Student: The target is an ArsR family transcriptional regulator from the Bacillus cereus group.

Target sequence: MSKNFNINLDKYEQSADILSVLGNSTRLYVVHMLINKGPLNVSELWKTMELPQSTVSQHLLKLKMFKLVSWERKANEIYYRVDDPTVIKVIKTLEL

Starting binder: MTDEDITEEEFQNFLKILLGTIKELGLSADEVFDFHIEAAGEPEMKAYYRALRERYKKWLAQQ

Structure prediction before any mutation:
């Protein structure tokens, strides 16, 4: 059986996804705020950022779908938080 | 709130991000609107997203 030289990039793909999603200033700011002040709802985020709520909400959707944030329902509202220790360490390393 | 209360600038900004989200995430427009409506905490915000959805339907019919 001949040996094939293939690099397994699966480990890098997950980290590359985290960095790619965080490679947007709006999403980076959202994640930073959630780590330091979360849980927060979308109203608290868009008012602080002075961006349209629909813009912030669409960034939150992307963050949620890539599992960089999670959400929980409190009464009639959805609150976002960051639980992933890798994401937390990346943000702390940036010293924002 | 009705879809007529949404300015063209607001709608075009939203539309740009919406279409990118659909392409990137493979979600339907309905799934994206359902997410925003559910995630909105206040009735005014839910009404705003329902108006955006109606505005989007009108835009789509013109394409």
């Amino acid at each position: 059986m001949s040996k094939n030289f293939n690099i397994n990039l699966d480990k890098y793909e997950q980290s590359a996804d985290i960095l790619s999603v965080l490679g947007n200033s709006t999403r980076l700011y959202v994640v930073h705020m959630l780590i330091n002040k979360g849980p927060l709802n979308v109203s608290e985020l868009w008012k602080t950022m002075e961006l349209p709520q629909s813009t912030v909400s669409q960034h939150l959707l992307k963050l949620k779908m890539f599992k960089l944030v999670s959400w929980e329902r409190k009464a009639n509202e959805i609150y976002y938080r960051v639980d992933d220790p890798t994401v937390i360490k990346v943000i702390k390393t940036l010293e924002l | 709130m009705t879809d007529e209360d949404i300015t063209e600038e607001e709608f075009q900004n939203f539309l740009k991000i919406l279409l990118g989200t659909i392409k990137e995430l493979g979600l339907s427009a309905d799934e994206v609107f359902d997410f925003h409506i559910e995630a909105a905490g206040e009735p005014e915000m839910k009404a705003y997203y329902r108006a955006l959805r109606e505005r989007y339907k009108k835009w789509l019919a013109q394409q």

Tutor: Every structure and outcome here is a computed view of the interface, not a laboratory measurement.

Student: The first mutant changes the binder's leucine 27 to glycine. Is predicted binding up, down or flat?

Tutor: Down. Leu27 sits in a loop and rests against the target's Leu61. With glycine, the binder has no reliable placement, probably because it loses a hydrophobic contact and gains a floppier loop. The starting design remains the current lead.

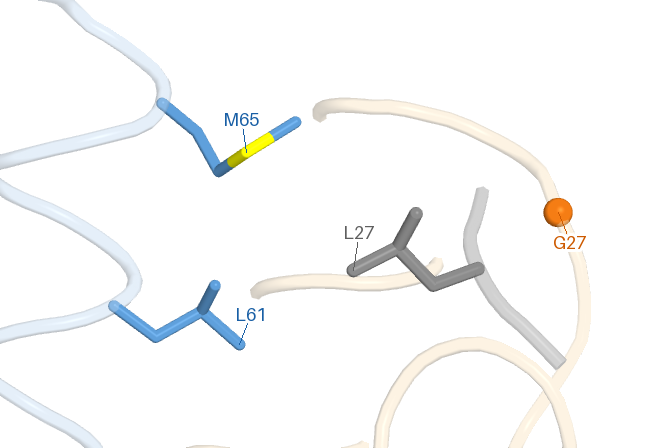
Leucine 27 to glycine near the target's Leu61 and Met65, with the old side chain gray, the new one orange and target residues blue. Here and below, any dashes link polar atoms that lie close in one sampled model; only those that persist from model to model count as bonds in the text.

Student: Is binding expected to be better after alanine 40 to isoleucine, or not?

Tutor: Not. It's predicted to be worse. The binder's Ala40, in another loop, makes no steady target contact, yet isoleucine leaves the pose uncertain. No lost contact explains that, though a branched side chain may fit the loop poorly.

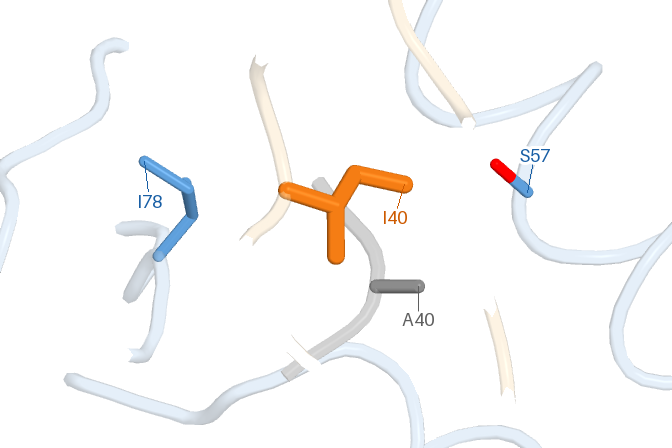
Alanine 40 to isoleucine, laid onto the earlier pose, near the target's Ser57 and Ile78.

Student: Is histidine 36 to phenylalanine likely to make the binder stickier?

Tutor: Yes, likely stickier. In the binder's second helix, His36 hydrogen-bonds to the target's Ser57 and lies against Ser57 and Gln58. Phenylalanine gives up the bond but also covers Ser54, while the binder's Phe35 trades contact with the target's Trp71 for Ser57. Broad coverage by a nonpolar ring seems worth more than that bond. This mutant becomes the current lead.

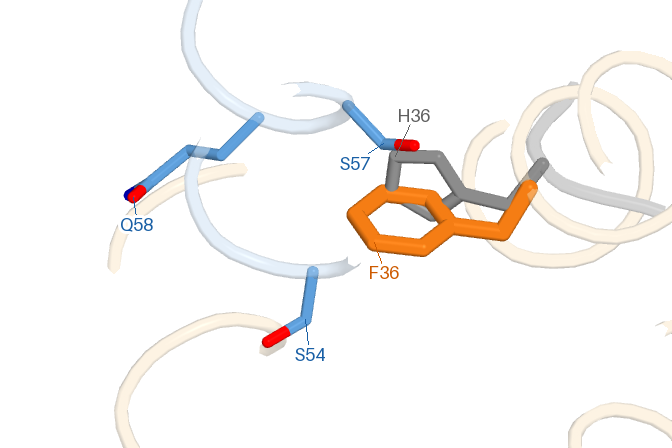
Histidine 36 to phenylalanine beside the target's Ser54, Ser57 and Gln58.

Student: Suppose I introduce glutamate 24 to methionine. What happens to binding?

Tutor: Predicted binding decreases. Glu24, in the binder's first helix, forms a salt bridge with the target's Lys62. Methionine touches Lys62 and Gln58, and the binder's Thr21 gains a hydrogen bond to Gln58, but these apparently cannot replace the charge pair.

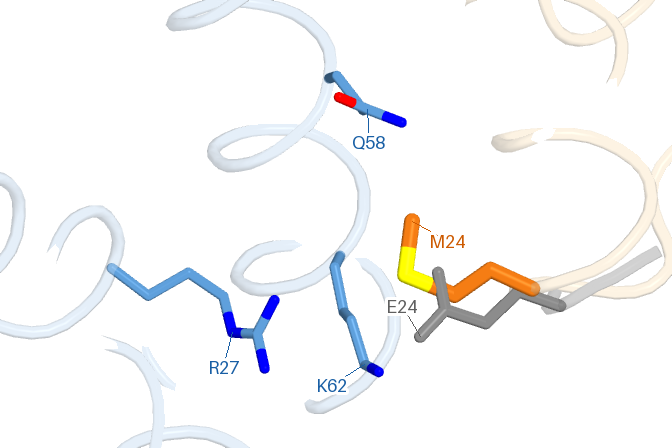
Glutamate 24 to methionine with the target's Arg27, Gln58 and Lys62.

Student: In which direction do phenylalanine 35 to methionine and alanine 39 to lysine together push binding?

Tutor: Sharply downward in the prediction. In the current lead's second helix, Phe35 nestles against the target's Ser57, Leu60, Leu61 and Lys64, and Ala39 touches the target's Val42. The mutant finds no convincing pose. Losing a well-seated ring could do that, as could adding a long, charged side chain, and I cannot separate the two.

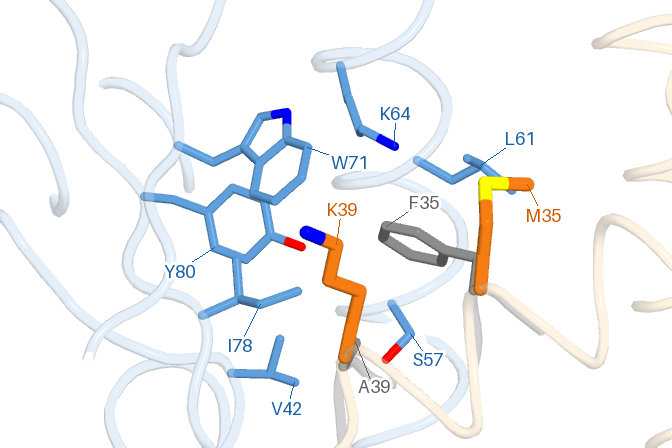
Phenylalanine 35 to methionine and alanine 39 to lysine, laid onto the earlier pose, with target residues including Val42, Leu61 and Lys64.

Student: After tyrosine 49 to phenylalanine, does the binder attach better than before?

Tutor: No, it is predicted to attach less well. Tyr49, in the binder's third helix, only grazes the target's Gln53 and Ser54, and phenylalanine sits more closely against them, so the contacts don't explain the loss. The missing hydroxyl may matter beside these polar residues, since it is within hydrogen-bonding reach of their backbone in the starting design.

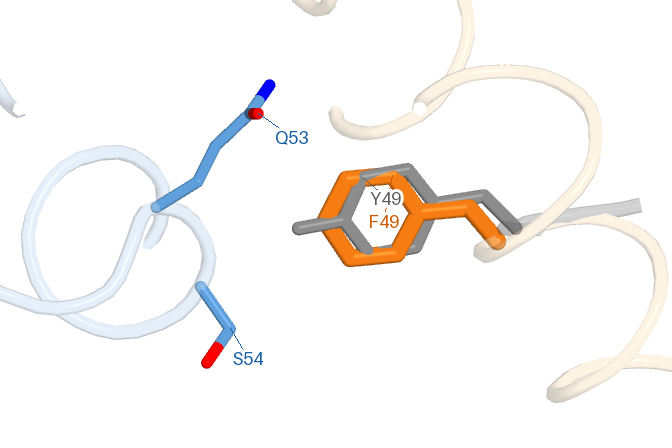
Tyrosine 49 to phenylalanine beside the target's Gln53 and Ser54.

Student: Up, down or flat for glutamate 38 to aspartate with alanine 40 to glutamate?

Tutor: Far down, as modelled. Glu38, in the binder's second helix, makes a salt bridge with the target's Arg73 and leans on Ile78, while the binder's Ala40 now brushes the target's Gln53. The mutant's placement is unreliable. One substitution shortens an acid and the other adds an acid to the loop, and this pair alone cannot show which matters.

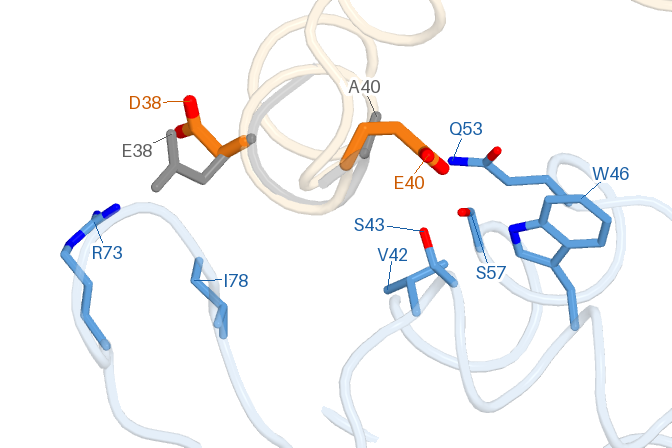
Glutamate 38 to aspartate and alanine 40 to glutamate, laid onto the earlier pose, with target residues including Gln53, Arg73 and Ile78.

Student: Is binding better after glutamate 24 to lysine, or not?

Tutor: Not. It's predicted to be much worse, with no trustworthy pose. The binder's acid facing the target's Lys62 becomes a like charge. Since removing the negative charge hurts and reversing it hurts more, I infer that this salt bridge matters.

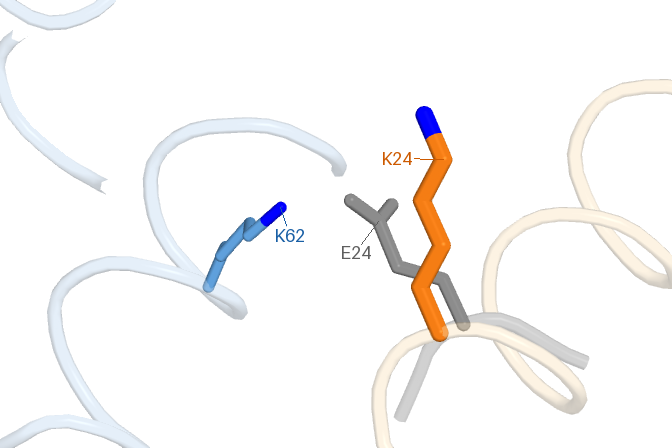
Glutamate 24 to lysine opposite the target's Lys62.

Student: Is glutamate 38 to aspartate, on its own, likely to make the binder stickier?

Tutor: No, likely unchanged, so the current lead keeps glutamate. Aspartate loses contact with the target's Ile78 but preserves the salt bridge to Arg73, suggesting that side-chain length is negotiable here. It also points to the binder's Glu40, alone or in combination, as the trouble in the earlier pair.

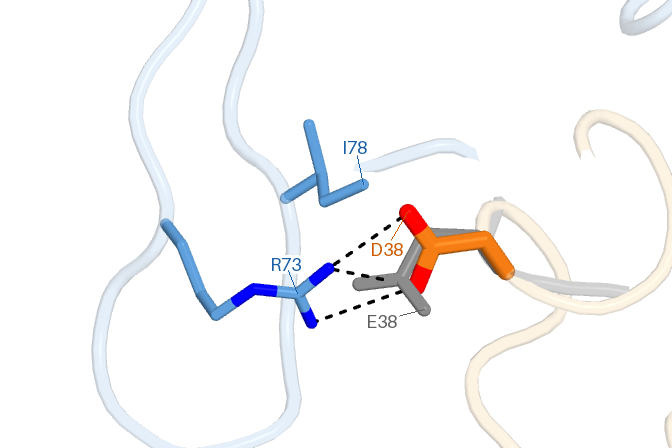
Glutamate 38 to aspartate near the target's Arg73 and Ile78.

Student: What happens if I introduce alanine 39 to arginine and alanine 40 to glycine?

Tutor: Predicted binding decreases steeply. The binder's alanines touch the target's Val42 and, faintly, Gln53, whereas the mutant has no settled position. Arginine might be repelled by the target's nearby Arg73, or glycine might loosen the loop. Neither substitution is tested alone.

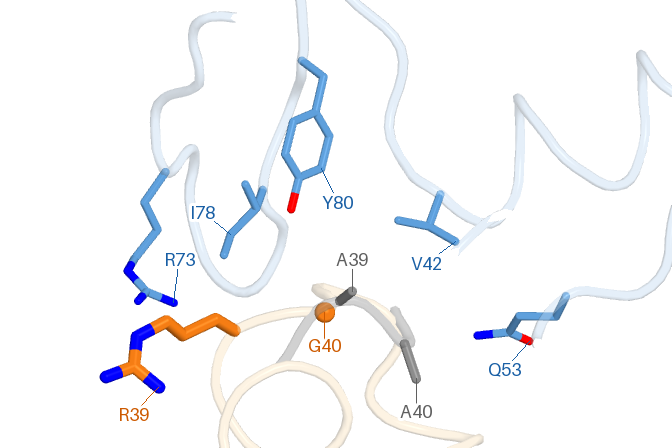
Alanine 39 to arginine and alanine 40 to glycine, laid onto the earlier pose, with target residues including Val42, Gln53 and Arg73.

Student: In which direction do alanine 39 to histidine and methionine 45 to tyrosine push binding?

Tutor: Strongly upward in the prediction. Where the binder's Ala39 touches the target's Val42, histidine reaches the target's strands, lying against Ile78 and hydrogen-bonding to Tyr80. In the binder's third helix, Met45 contacts the target's Gln53, and tyrosine adds Trp46. The binder's Tyr49 also settles onto the target's Gln53 and Ser54, hydrogen-bonding to Gln53. Rings with polar groups seem to suit this mixed aromatic and polar surface, though the credit belongs to the pair. Both substitutions enter the current lead.

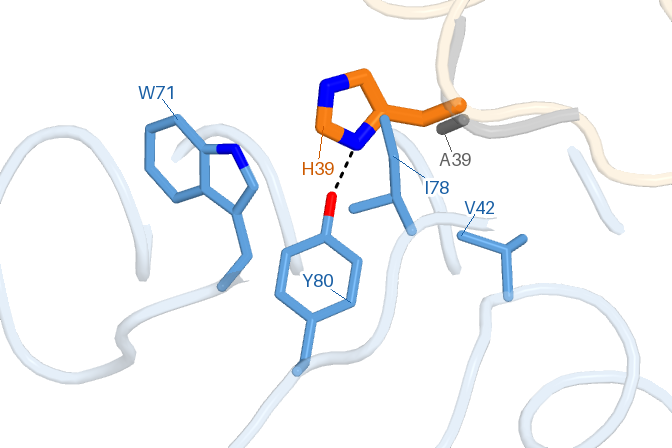
Alanine 39 to histidine with the target's Val42, Trp71, Ile78 and Tyr80.

Student: Does the binder attach better after isoleucine 17 to histidine?

Tutor: No, it is expected to attach far less well. Ile17, in the binder's first helix, presses against the target's Gln58. Histidine hardly reaches it, and the binder's Phe36 loses contact with the target's Ser54. A flat, polar ring probably cannot fill the space as isoleucine does.

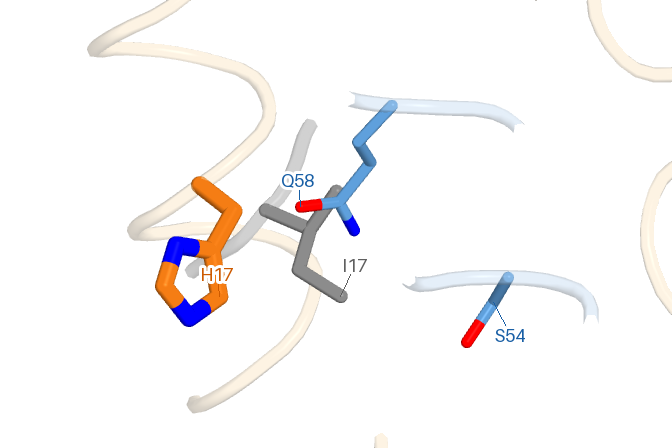
Isoleucine 17 to histidine near the target's Ser54 and Gln58.

Student: Up, down or flat after alanine 40 to lysine with tyrosine 45 to phenylalanine?

Tutor: Down by a lot, the prediction says, and the pose becomes uncertain. The binder's Ala40 skims the target's Gln53, and its Tyr45 lies against the target's Trp46 and Gln53. Phenylalanine keeps the ring but drops the hydroxyl. Either substitution could be responsible, although every mutant that replaces Ala40 fares worse, which casts suspicion on the lysine.

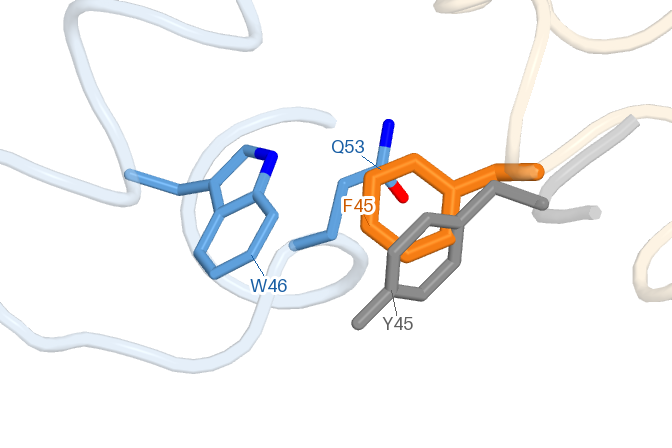
Alanine 40 to lysine with tyrosine 45 to phenylalanine, shown at position 45 and laid onto the earlier pose beside the target's Trp46 and Gln53.

Student: Is binding better after isoleucine 17 to valine plus tyrosine 49 to lysine, or not?

Tutor: Not. It's computed to be far worse, without a dependable pose. Valine shortens the binder side chain that meets the target's Gln58. Lysine removes a tyrosine that both covers and hydrogen-bonds to the target's Gln53 and Ser54. Either loss could plausibly unseat the binder.

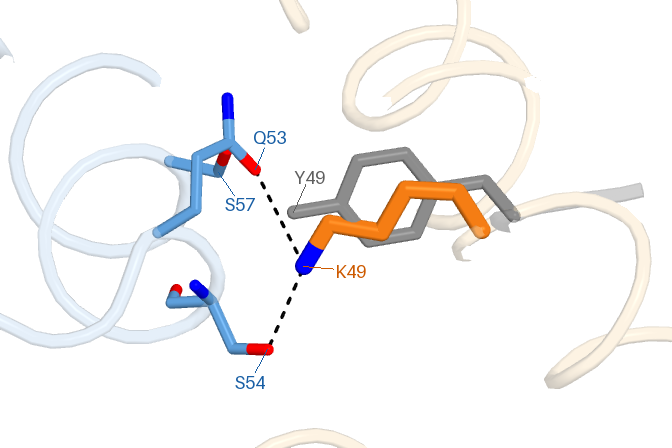
Tyrosine 49 to lysine near the target's Gln53, Ser54 and Ser57.

Student: Are leucine 25 to glutamine and phenylalanine 36 to alanine likely to make the binder stickier?

Tutor: No, likely less sticky, and the binder takes a different pose. Leu25, in its first helix, normally contacts the target's Leu61, Lys62 and Met65, while Phe36 covers the target's Ser54, Ser57 and Gln58. In the mutant, Gln25 hydrogen-bonds to the target's Ser20 and Lys62 and touches Phe66, and Ala36 meets Leu61. Together the two large nonpolar side chains seem to hold the original arrangement, and the new hydrogen bonds don't appear to compensate.

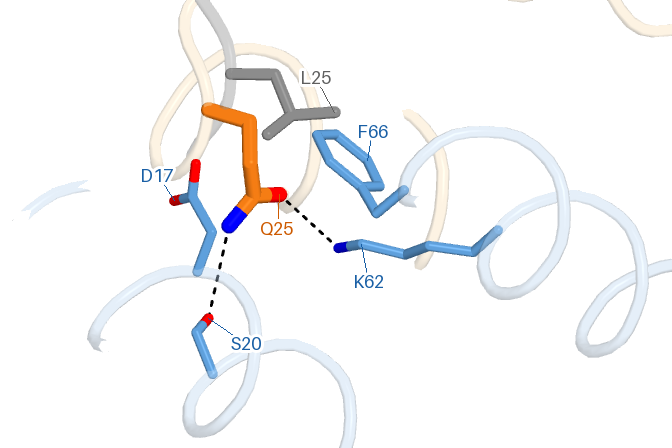
Leucine 25 to glutamine, with the old binder laid onto the new pose, near the target's Asp17, Ser20, Lys62 and Phe66.

Student: Say I introduce threonine 21 to serine. What happens to binding?

Tutor: Predicted binding increases. Thr21, in the binder's first helix, lightly touches the target's Gln58 and Leu61, and serine just grazes Leu61. The binder's Glu24 stops packing against the target's Lys62 but keeps the salt bridge. These contacts don't account for the gain, though serine is generally the easier of the two to fit in a helix. This mutant becomes the current lead.

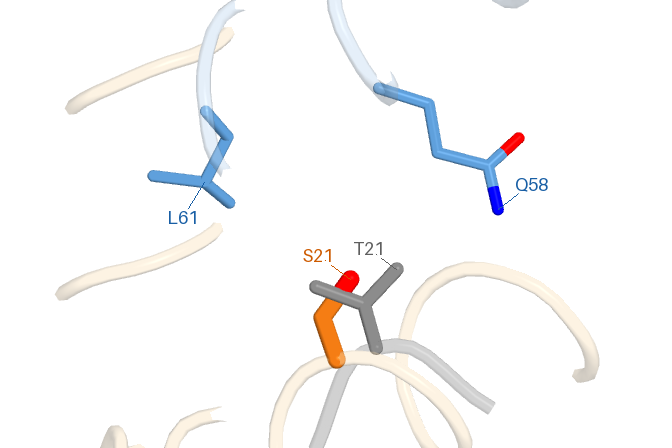
Threonine 21 to serine near the target's Gln58 and Leu61.

Student: In which direction does lysine 23 to glutamate push binding?

Tutor: Nowhere; predicted binding stays put, as does the current lead. Neither residue at this position in the binder's first helix makes steady contact with the target, which probably explains why reversing the charge matters so little here and so much next door.

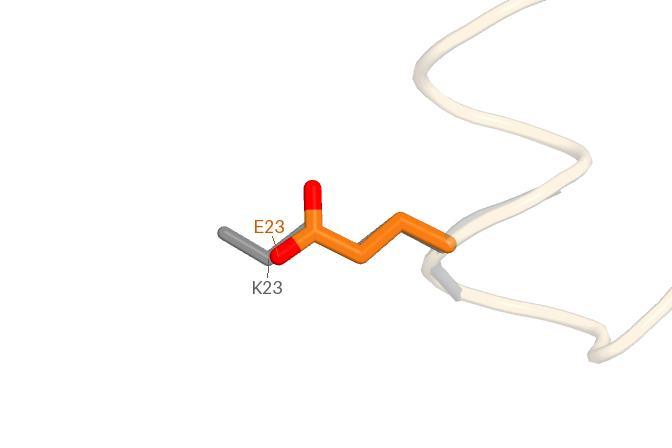
Lysine 23 to glutamate, with no target residue close enough to draw.

Student: After leucine 18 to valine, does the binder attach better?

Tutor: No, about as before in the prediction, so leucine stays. In the current lead's first helix, Leu18 has no lasting target contact, and valine makes none either. The binder's Val32 slips off the target's Leu61, apparently at little cost.

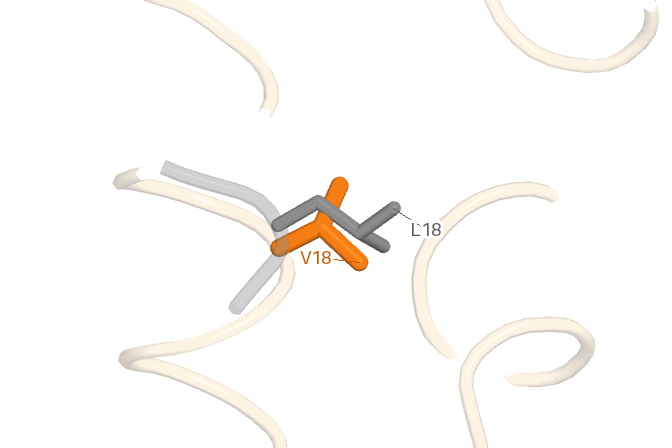
Leucine 18 to valine, with no target residue near enough to show.

Student: Up, down or flat for glutamate 42 to asparagine?

Tutor: Down, as predicted. From the loop before the binder's third helix, Glu42 hydrogen-bonds to the target's Ser43 and Trp46 and rests against Trp46. Asparagine holds none of these contacts, presumably because it is shorter and uncharged.

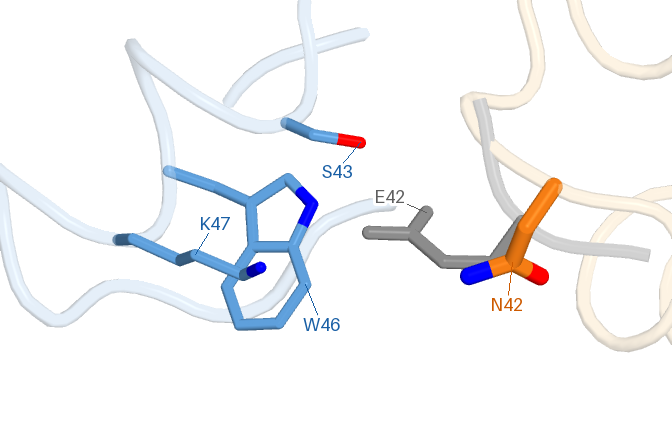
Glutamate 42 to asparagine near the target's Ser43, Trp46 and Lys47.

Student: Which design comes out best overall?

Tutor: The one combining histidine 36 to phenylalanine, alanine 39 to histidine, methionine 45 to tyrosine and threonine 21 to serine. It is predicted to bind far better than the start, with a confidently modelled interface.

Final binder: MTDEDITEEEFQNFLKILLGSIKELGLSADEVFDFFIEHAGEPEYKAYYRALRERYKKWLAQQ

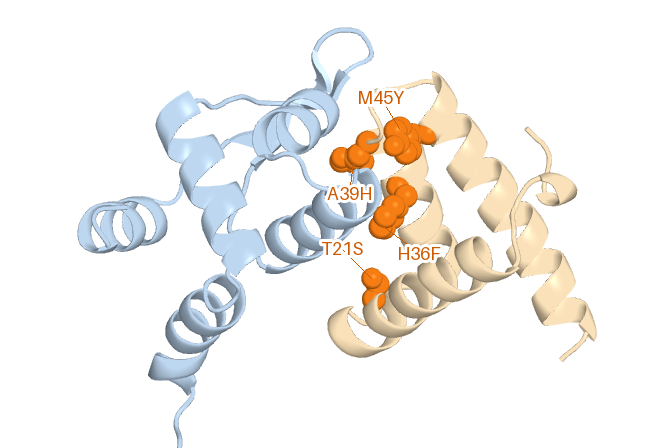
The whole final complex, with the target pale blue, the binder pale orange and side chains that differ from the start as orange spheres.

Student: So what does this target want from a binder?

Tutor: The predictions favor nonpolar side chains along the target helix carrying Gln58, Leu61 and Met65: the binder's Ile17, Leu25, Leu27, Phe35 and Phe36. They favor an acid at binder position 24 facing the target's Lys62, and accept either acid at 38 facing the target's Arg73.

They also favor polar rings: the binder's His39 against the target's Trp71, Ile78 and Tyr80, and its Tyr45 and Tyr49 around the target's Trp46 and Gln53, with His39 and Tyr45 supported only as a pair. The binder's Glu42 is worth keeping for the target's Ser43 and Trp46, and serine is preferred to threonine at binder position 21.

On the binder, the predictions argue against losing or reversing the charge at 24, stripping away the nonpolar side chains, dropping the hydroxyl at 49 or replacing Ala40. Lysine and arginine at 39 also look risky, though each appears only alongside another substitution.